A surface that mixes exposed hydrocarbon with acidic side chains and open backbone poses a chemical problem: a binder must cover the nonpolar parts without stranding the polar ones away from water. The site on this bacterial DUF1491 family protein was such a surface, formed from a helix, neighbouring strands and loops, and the binder was a 118-residue nanobody. Every structure and binding outcome described here was computed, and none was measured.

Target sequence: MSDRLPVHIQIDAVLKKCTESGVFFYVPQRGDPHTGTILLKVSDTKGQCKLLSQMRDMDDNLTWFNVLGADIVADADADSYITQSKNIDPDQWIIEIEDASLQNPFDLG

Starting nanobody: QVQLVESGGGLVQPGGSLRLSCVDSRSLLPFGINNWYRQAPGKERELVAALIGSNNTEYADSVKGRFTISRDNAKNTVYLQMRDLKPEDTAVYYCNLRLRSRSGEGPWGQGTQVTVSS

This is the structural model for those sequences.
């Protein structure tokens, strides 16, 4: 493995920036603090969002994927997926952010 | 308890095509990484193709351009379409569902035999 920080430290840093910027967030599920991956919803608060999952590719690199295939999806579809994921993978971190820019705050490495 | 069932293997001539199927009775395929592995006699099991989410695919270099992974959620089935088959593709093929945060692979099913021979 590389020199990557434990995931809980990365999450704490990003969520601190959200607090400082007045960006609302919610953490429906806390995952494994060291090795958990992140399922991230970024909502525009107008019924649309991005739903992104952090996964390791075949080269063992952490990358972000549009888990439902499309870059922008309806909140209802994302929420259904999140609800089902909570019942399936308890080690996964689930984080929801309200940001009209739909930017992924974790995609800086 | 067996939850993934592979089928569609067989004997085929070099250059031929086969489509393998993997049915998931629990309907969990969209929530993890769908993988195809293969194991030839005397060799280690190797990852051949991965489908991540709805449309993110990765392939081993030895099969790029010849194999295609896809999924039909309505049928709870993931497919491996194999084209331009070669004798070195001869193996037992296994499908696998890996949850995103979990390590470990298995349990393994019986797999489906693909034999490429003249």
């Amino acid at each position: 493995m590389s020199d990557r920080l434990p995931v809980h430290i990365q999450i704490d840093a990003v969520l601190k920036k959200c607090t400082e910027s007045g960006v609302f967030f919610y953490v429906p599920q806390r995952g494994d603090p060291h090795t958990g991956t992140i399922l991230l919803k970024v909502s525009d608060t107008k019924g649309q969002c991005k739903l992104l999952s952090q996964m390791r590719d075949m080269d063992d690199n952490l990358t972000w994927f549009n888990v439902l295939g499309a870059d922008i999806v309806a909140d209802a579809d994302a929420d259904s997926y999140i609800t089902q994921s909570k019942n399936i993978d308890p080690d996964q971190w689930i984080i929801e952010i309200e940001d009209a820019s739909l930017q992924n705050p974790f995609d800086l490495g | 308890q067996v939850q993934l069932v592979e089928s569609g293997g067989g004997l085929v001539q070099p250059g031929g095509s086969l489509r393998l199927s993997c049915v998931d009775s629990r309907s969990l395929l969209p929530f993890g990484i769908n993988n195809w592995y293969r194991q030839a006699p005397g060799k280690e099991r190797e990852l051949v193709a991965a489908l991540i989410g709805s449309n993110n695919t990765e392939y081993a270099d030895s099969v790029k351009g010849r194999f295609t992974i896809s999924r039909d959620n309505a049928k709870n089935t993931v497919y491996l379409q194999m084209r331009d088959l070669k004798p070195e593709d001869t193996a037992v093929y296994y499908c696998n569902l890996r949850l995103r945060s979990r390590s470990g692979e298995g349990p393994w099913g019986q797999g489906t035999q693909v034999t490429v021979s003249s």

Numbering is sequential along each chain and follows no antibody scheme; residues belong to the binder unless assigned to the target. Initially, CDR1 lay against the target helix at Y81, Q84 and I88, CDR2 met target M55 and the stretch from F65 to G69, and CDR3 reached the target loops around T37 and D89. Each variant was made from, and compared with, the best design so far, termed the working design.

G104E left the predicted hold on the target as it was. Neither residue made a steady contact from this CDR3 position, and although S101 lost its backbone hydrogen bond to target D89, no cost was apparent. The substitution was not kept.

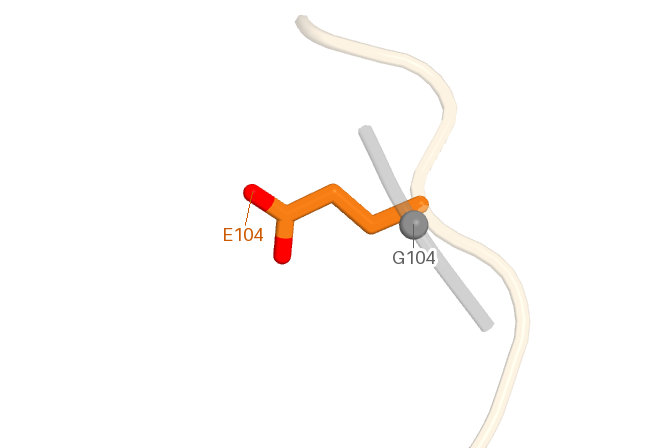
G104E, with no target residue near enough to draw; close-ups show the old side chain in gray, the new in orange and target residues in blue. Here and below, any dashes link polar atoms that lie close in one sampled model; some don't hold up in repeat predictions, and the text doesn't count them.

For N56D, R100A and S101Y together, the computed consequence for complex formation was a loss. N56 had rested on target F65, R100 had hydrogen-bonded to target S53 and Y81, and S101 to target T37, D89 and Q92. The variant could not be placed reliably, and no single substitution could be blamed.

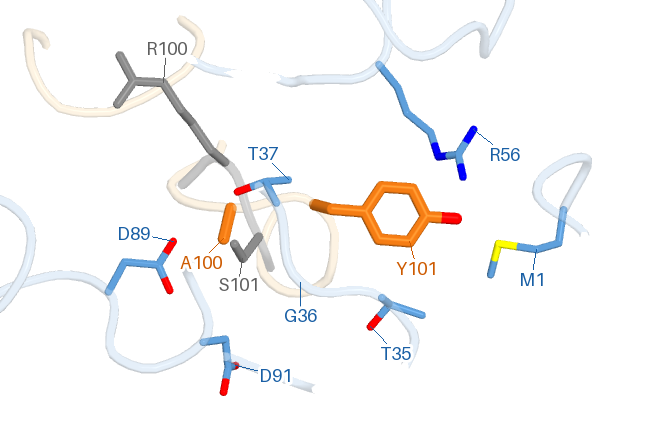
S101Y and R100A, with target T37, R56, D89 and D91.

Carrying P30Y, N55Q and N56F, the binder was predicted to bind far worse than the working design. The P30 backbone had bonded to target Y81, N55 had bonded to the backbone of target G69, and N56 had met target F65. All three replacements were larger, but without a trustworthy pose, crowding remained a conjecture.

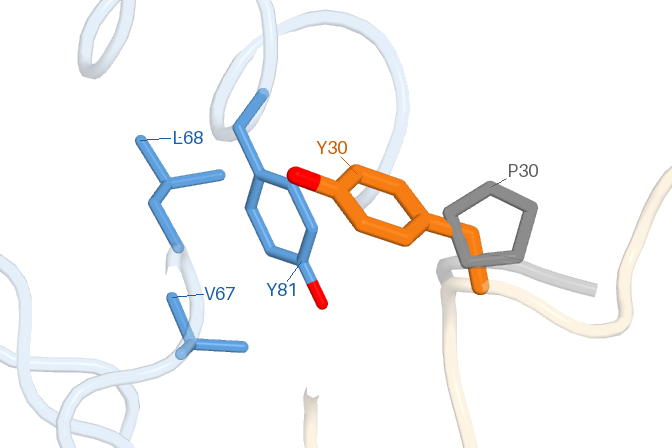
P30Y, with target V67, L68 and Y81.

Once F31E was introduced, the nanobody became a much weaker binder in the model, with no dependable pose. The phenyl ring had lain against target Y81, Q84 and I88. A carboxylate is costly to remove from water and was probably ill suited to this largely nonpolar helix face.

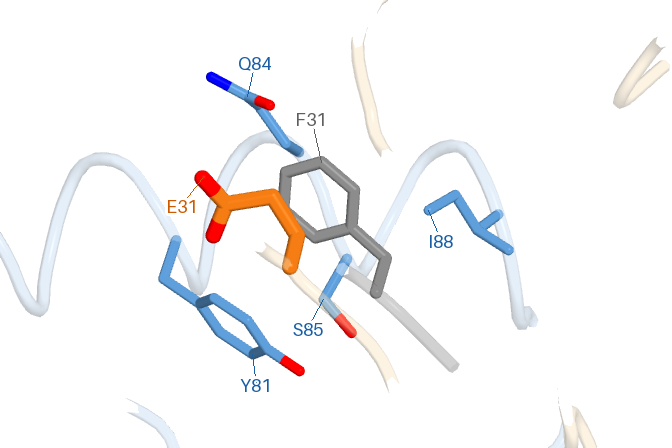
F31E, with target Y81, Q84, S85 and I88.

G53T, S101Q and R102E were predicted to make the binder stick less tightly. T53 gained packing against target F65, N66 and V67, but neighbouring S54 lost its hydrogen bonds to target V67 and its packing against target L68. Q101 kept none of the serine's hydrogen bonds, and E102 lost the arginine's slight contact with the acidic target loop. Either binder loop could have been responsible.

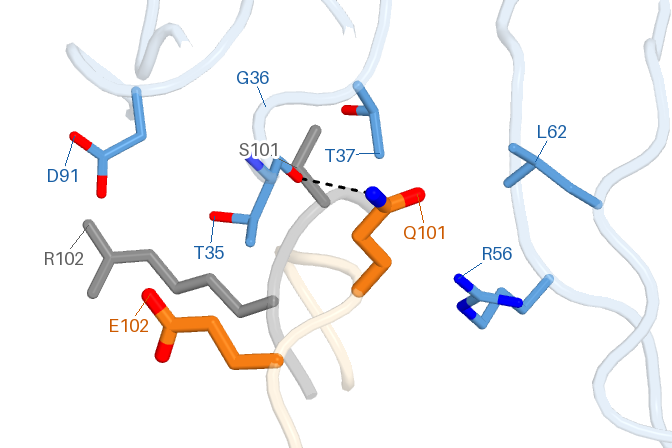
S101Q and R102E, with the old binder laid onto the new pose beside target T35, G36, T37 and D91.

The S54A variant was expected to bind more avidly, and it became the working design. Alanine gave up the hydroxyl's bonds to the backbone of target V67 and L68, but retained the main-chain bond to the former and packing against the latter. R100 also gained a hydrogen bond to target S85. The hydroxyl was apparently dispensable, although the contacts did not clearly explain the gain.

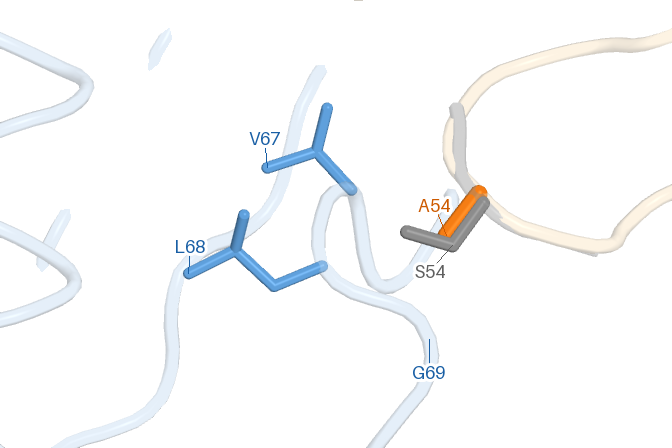
S54A, with target V67, L68 and G69.

A54I left the modelled hold looser. Isoleucine made the same contacts with target V67 and L68, but N55 lost its bond to target G69, R100 its bond to target S85, and S101 its packing against target Q92. The branched side chain may have shifted the binder's seating.

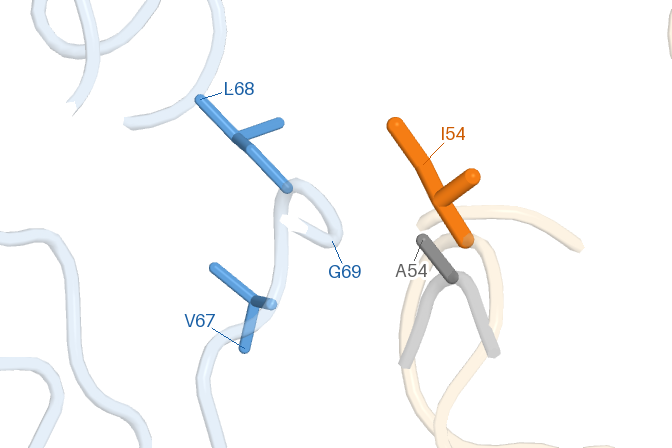
A54I, with target V67, L68 and G69.

The combination of F31I, L99V and R102S brought a large loss in predicted complex formation. I31 still met the target helix and V99 touched target I88 and D89, while S102 made no steady contact. Elsewhere, R100 parted from target Y81 and N55 lost its bond to target G69. Two β-branched replacements may have fitted poorly, but their effects were not separated.

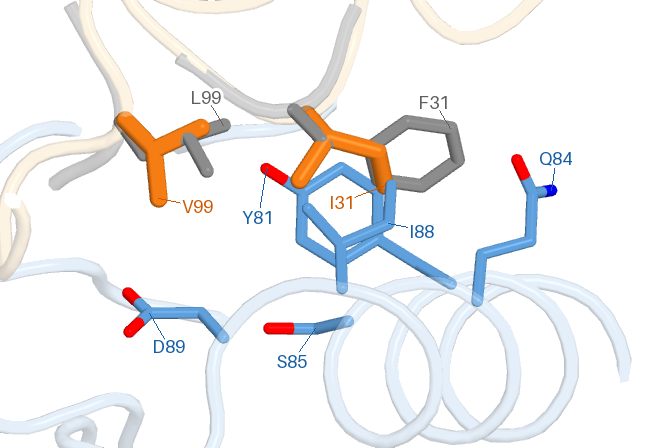
F31I and L99V, with target Y81, Q84, I88 and D89.

With F31S, G53V and R102W, the binder was computed to bind far worse, and no credible pose emerged. G53 and R102 had only grazed the target, whereas F31 had covered its helix. Removal of that ring was a plausible cause, as was added bulk at position 53.

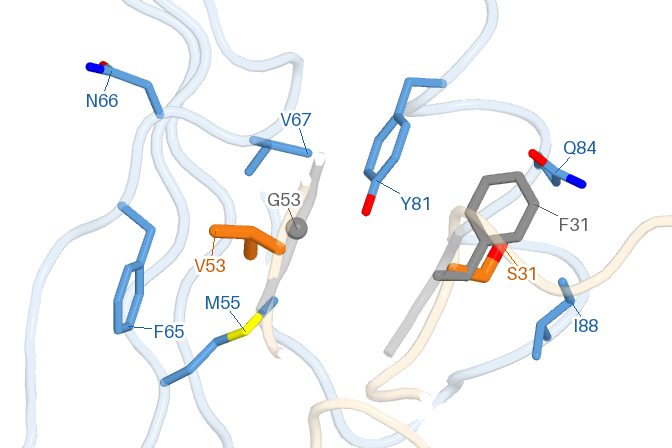
F31S and G53V, with target M55, V67, Y81 and I88.

After I52A, E58Q and S103R were introduced, the nanobody became a tighter predicted binder, and all three were carried forward. A52 still touched target M55 and F65. Q58 kept the hydrogen bond to the backbone of target M58 while removing a negative charge beside target D57, and R103 formed a salt bridge with target D60 where serine had made no steady contact. Better charge matching may have outweighed the contacts lost by N55 and R100, though no substitution was tested alone.

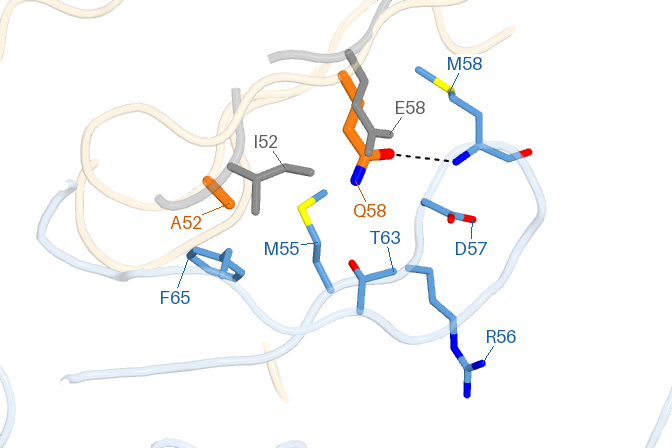
E58Q and I52A, with target M55, D57, M58 and F65.

The reversion A54S made the modelled binder stick about as before, and alanine stayed. The hydroxyl's bonds to target V67 and L68 returned, as did the N55 bond to target G69. The earlier advantage of alanine thus seemed to depend on the surrounding sequence, and extra hydrogen bonds again brought no net benefit.

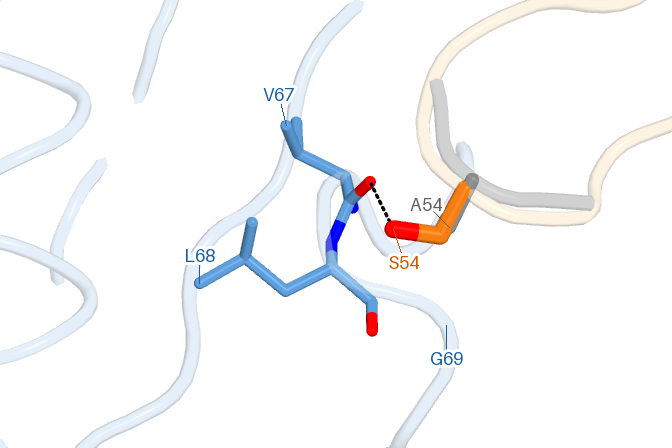
A54S, with target V67, L68 and G69.

The G53L variant was expected to bind far less avidly. Glycine had only brushed target F65 and V67, whereas leucine settled against target M55 and V67. These added contacts did not explain the loss; possibly the CDR2 turn needed the small size or backbone freedom of glycine.

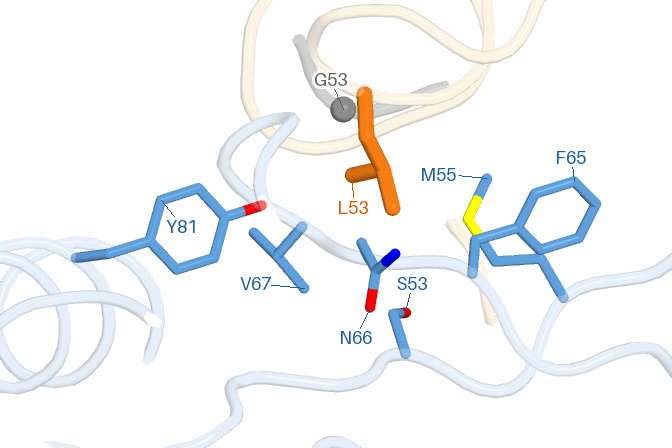
G53L, with target M55, F65 and V67.

S101G left the predicted hold essentially unchanged and was not adopted. Serine had hydrogen-bonded to target D89, D91 and Q92, while glycine merely skimmed target T37. Those bonds may have done little more than replace bonds to water.

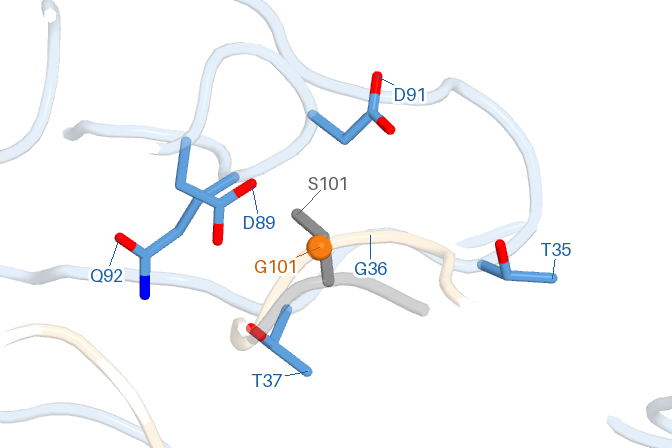
S101G, with target T37, D89, D91 and Q92.

For R100P, the computed consequence was a gain in binding, and proline entered the working design. The arginine's hydrogen bonds to target S53 and Y81 gave way to a backbone bond to target T37 and packing against target M55 and Q92. N55 regained its bond to target G69, although A52 and Q58 lost some packing and R98 approached the like charge of target R56. Proline may have helped by stiffening CDR3 in a suitable shape.

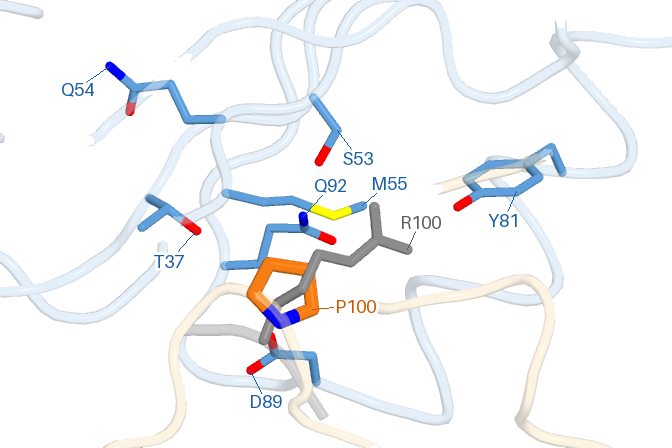
R100P, with target T37, S53, M55, Y81 and Q92.

Carrying G32P, the binder was predicted to bind far worse. The glycine's faint contact with target M55 disappeared, along with the P30 backbone bond to target Y81 and the packing of I33 against target R56. Here the restricted backbone of proline probably distorted CDR1.

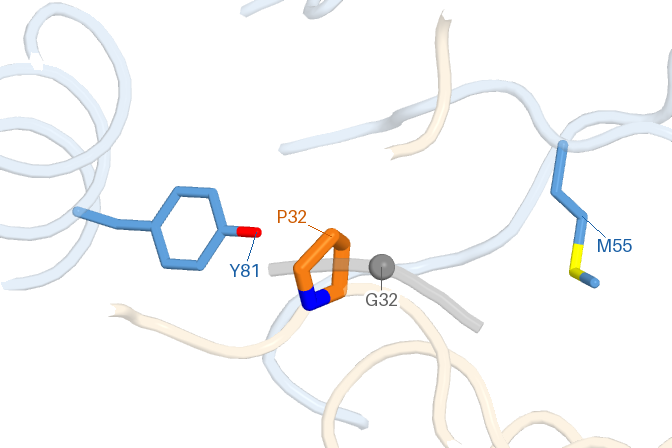
G32P, with target M55 and Y81.

With R102S introduced, the nanobody was modelled as neither a tighter nor a weaker binder, and arginine was retained. A salt bridge to target D91 vanished with nothing in its place, suggesting that it contributed little, as is common for ion pairs open to water.

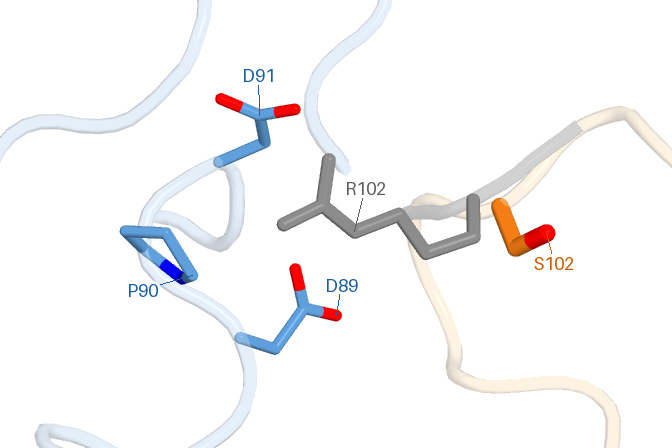
R102S, with target D89, P90 and D91.

F31W was predicted to make the binder stick less tightly. Tryptophan kept the contacts with target Y81, Q84 and I88 and added target S85. Contacts alone did not account for the decline, but the larger ring may have fitted the helix face less comfortably.

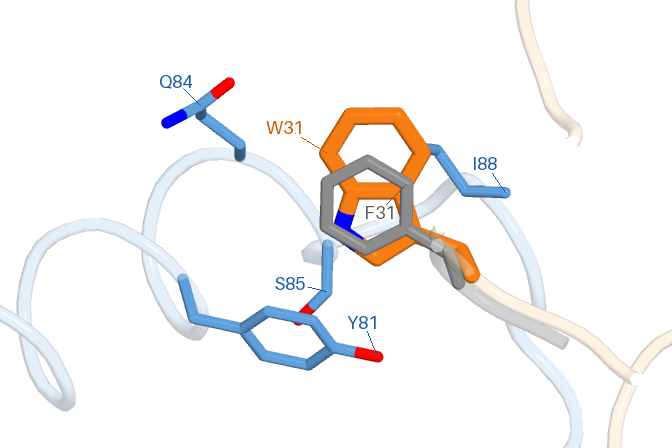
F31W, with target Y81, Q84, S85 and I88.

The S101D variant was expected to bind much less avidly. Aspartate kept the backbone bond to target D89 but lost the serine's hydrogen bonds to target T37 and Q92. Since glycine had earlier been tolerated without such bonds, the likelier cause was a negative charge placed near target D89 and D91.

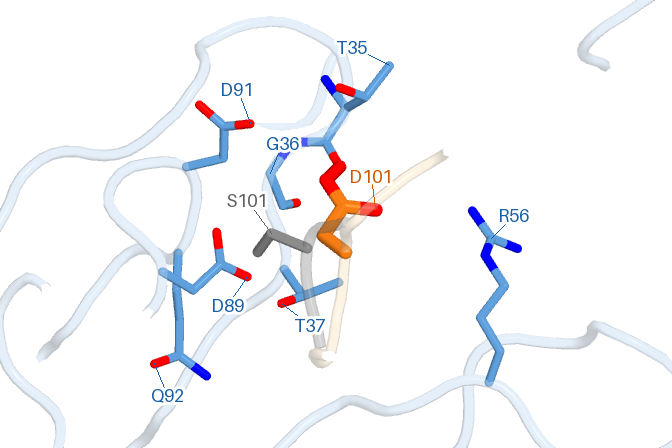
S101D, with target T37, D89, D91 and Q92.

F31L left the computed hold about as it was, and phenylalanine remained. Leucine covered the same target residues, Y81, Q84 and I88, implying that a nonpolar side chain of suitable size and shape mattered more than aromaticity.

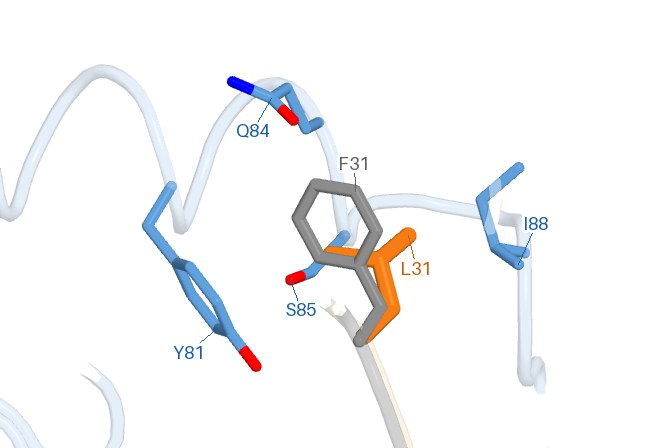
F31L, with target Y81, Q84, S85 and I88.

The best design overall carried I52A, S54A, E58Q, R100P and S103R. It had a confidently modelled interface and was predicted to bind far better than the starting nanobody.

Final sequence: QVQLVESGGGLVQPGGSLRLSCVDSRSLLPFGINNWYRQAPGKERELVAALAGANNTQYADSVKGRFTISRDNAKNTVYLQMRDLKPEDTAVYYCNLRLPSRRGEGPWGQGTQVTVSS

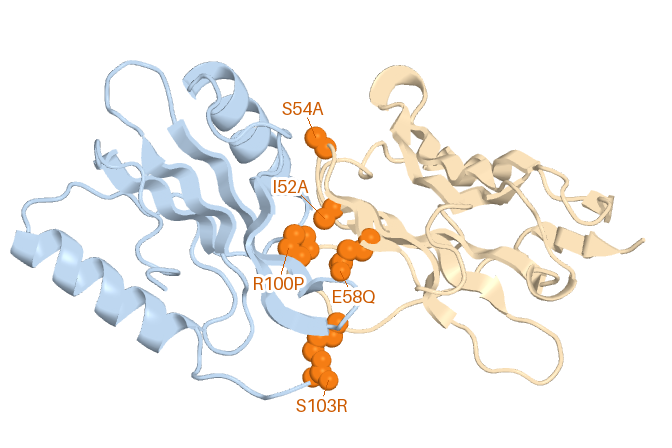
The whole final complex, with the target in pale blue, the binder in pale orange and side chains that differ from the start as orange spheres.

Taken together, the predictions favored a binder that engaged three parts of the target. Against the target helix, they favored phenylalanine or leucine at position 31, with L28 and L99 also covering target I88. Along target F65 to G69, they favored a compact CDR2, with glycine at 53 and alanine or serine at 54 pairing main chain to main chain with target V67. Among the target loops, they favored proline at 100, between target M55 and Q92, and a small neutral residue at 101. Alanine at 52, neutral glutamine at 58 and arginine at 103 were supported only as a group, and in the final model the salt bridge to target D60 came from R98 rather than R103.

The predictions disfavored negative charge at 31 or 101, tryptophan at 31, bulk at 53 or 54, and proline at 32. On this surface, fit and compatible charge were better guides to predicted binding than the accumulation of contacts.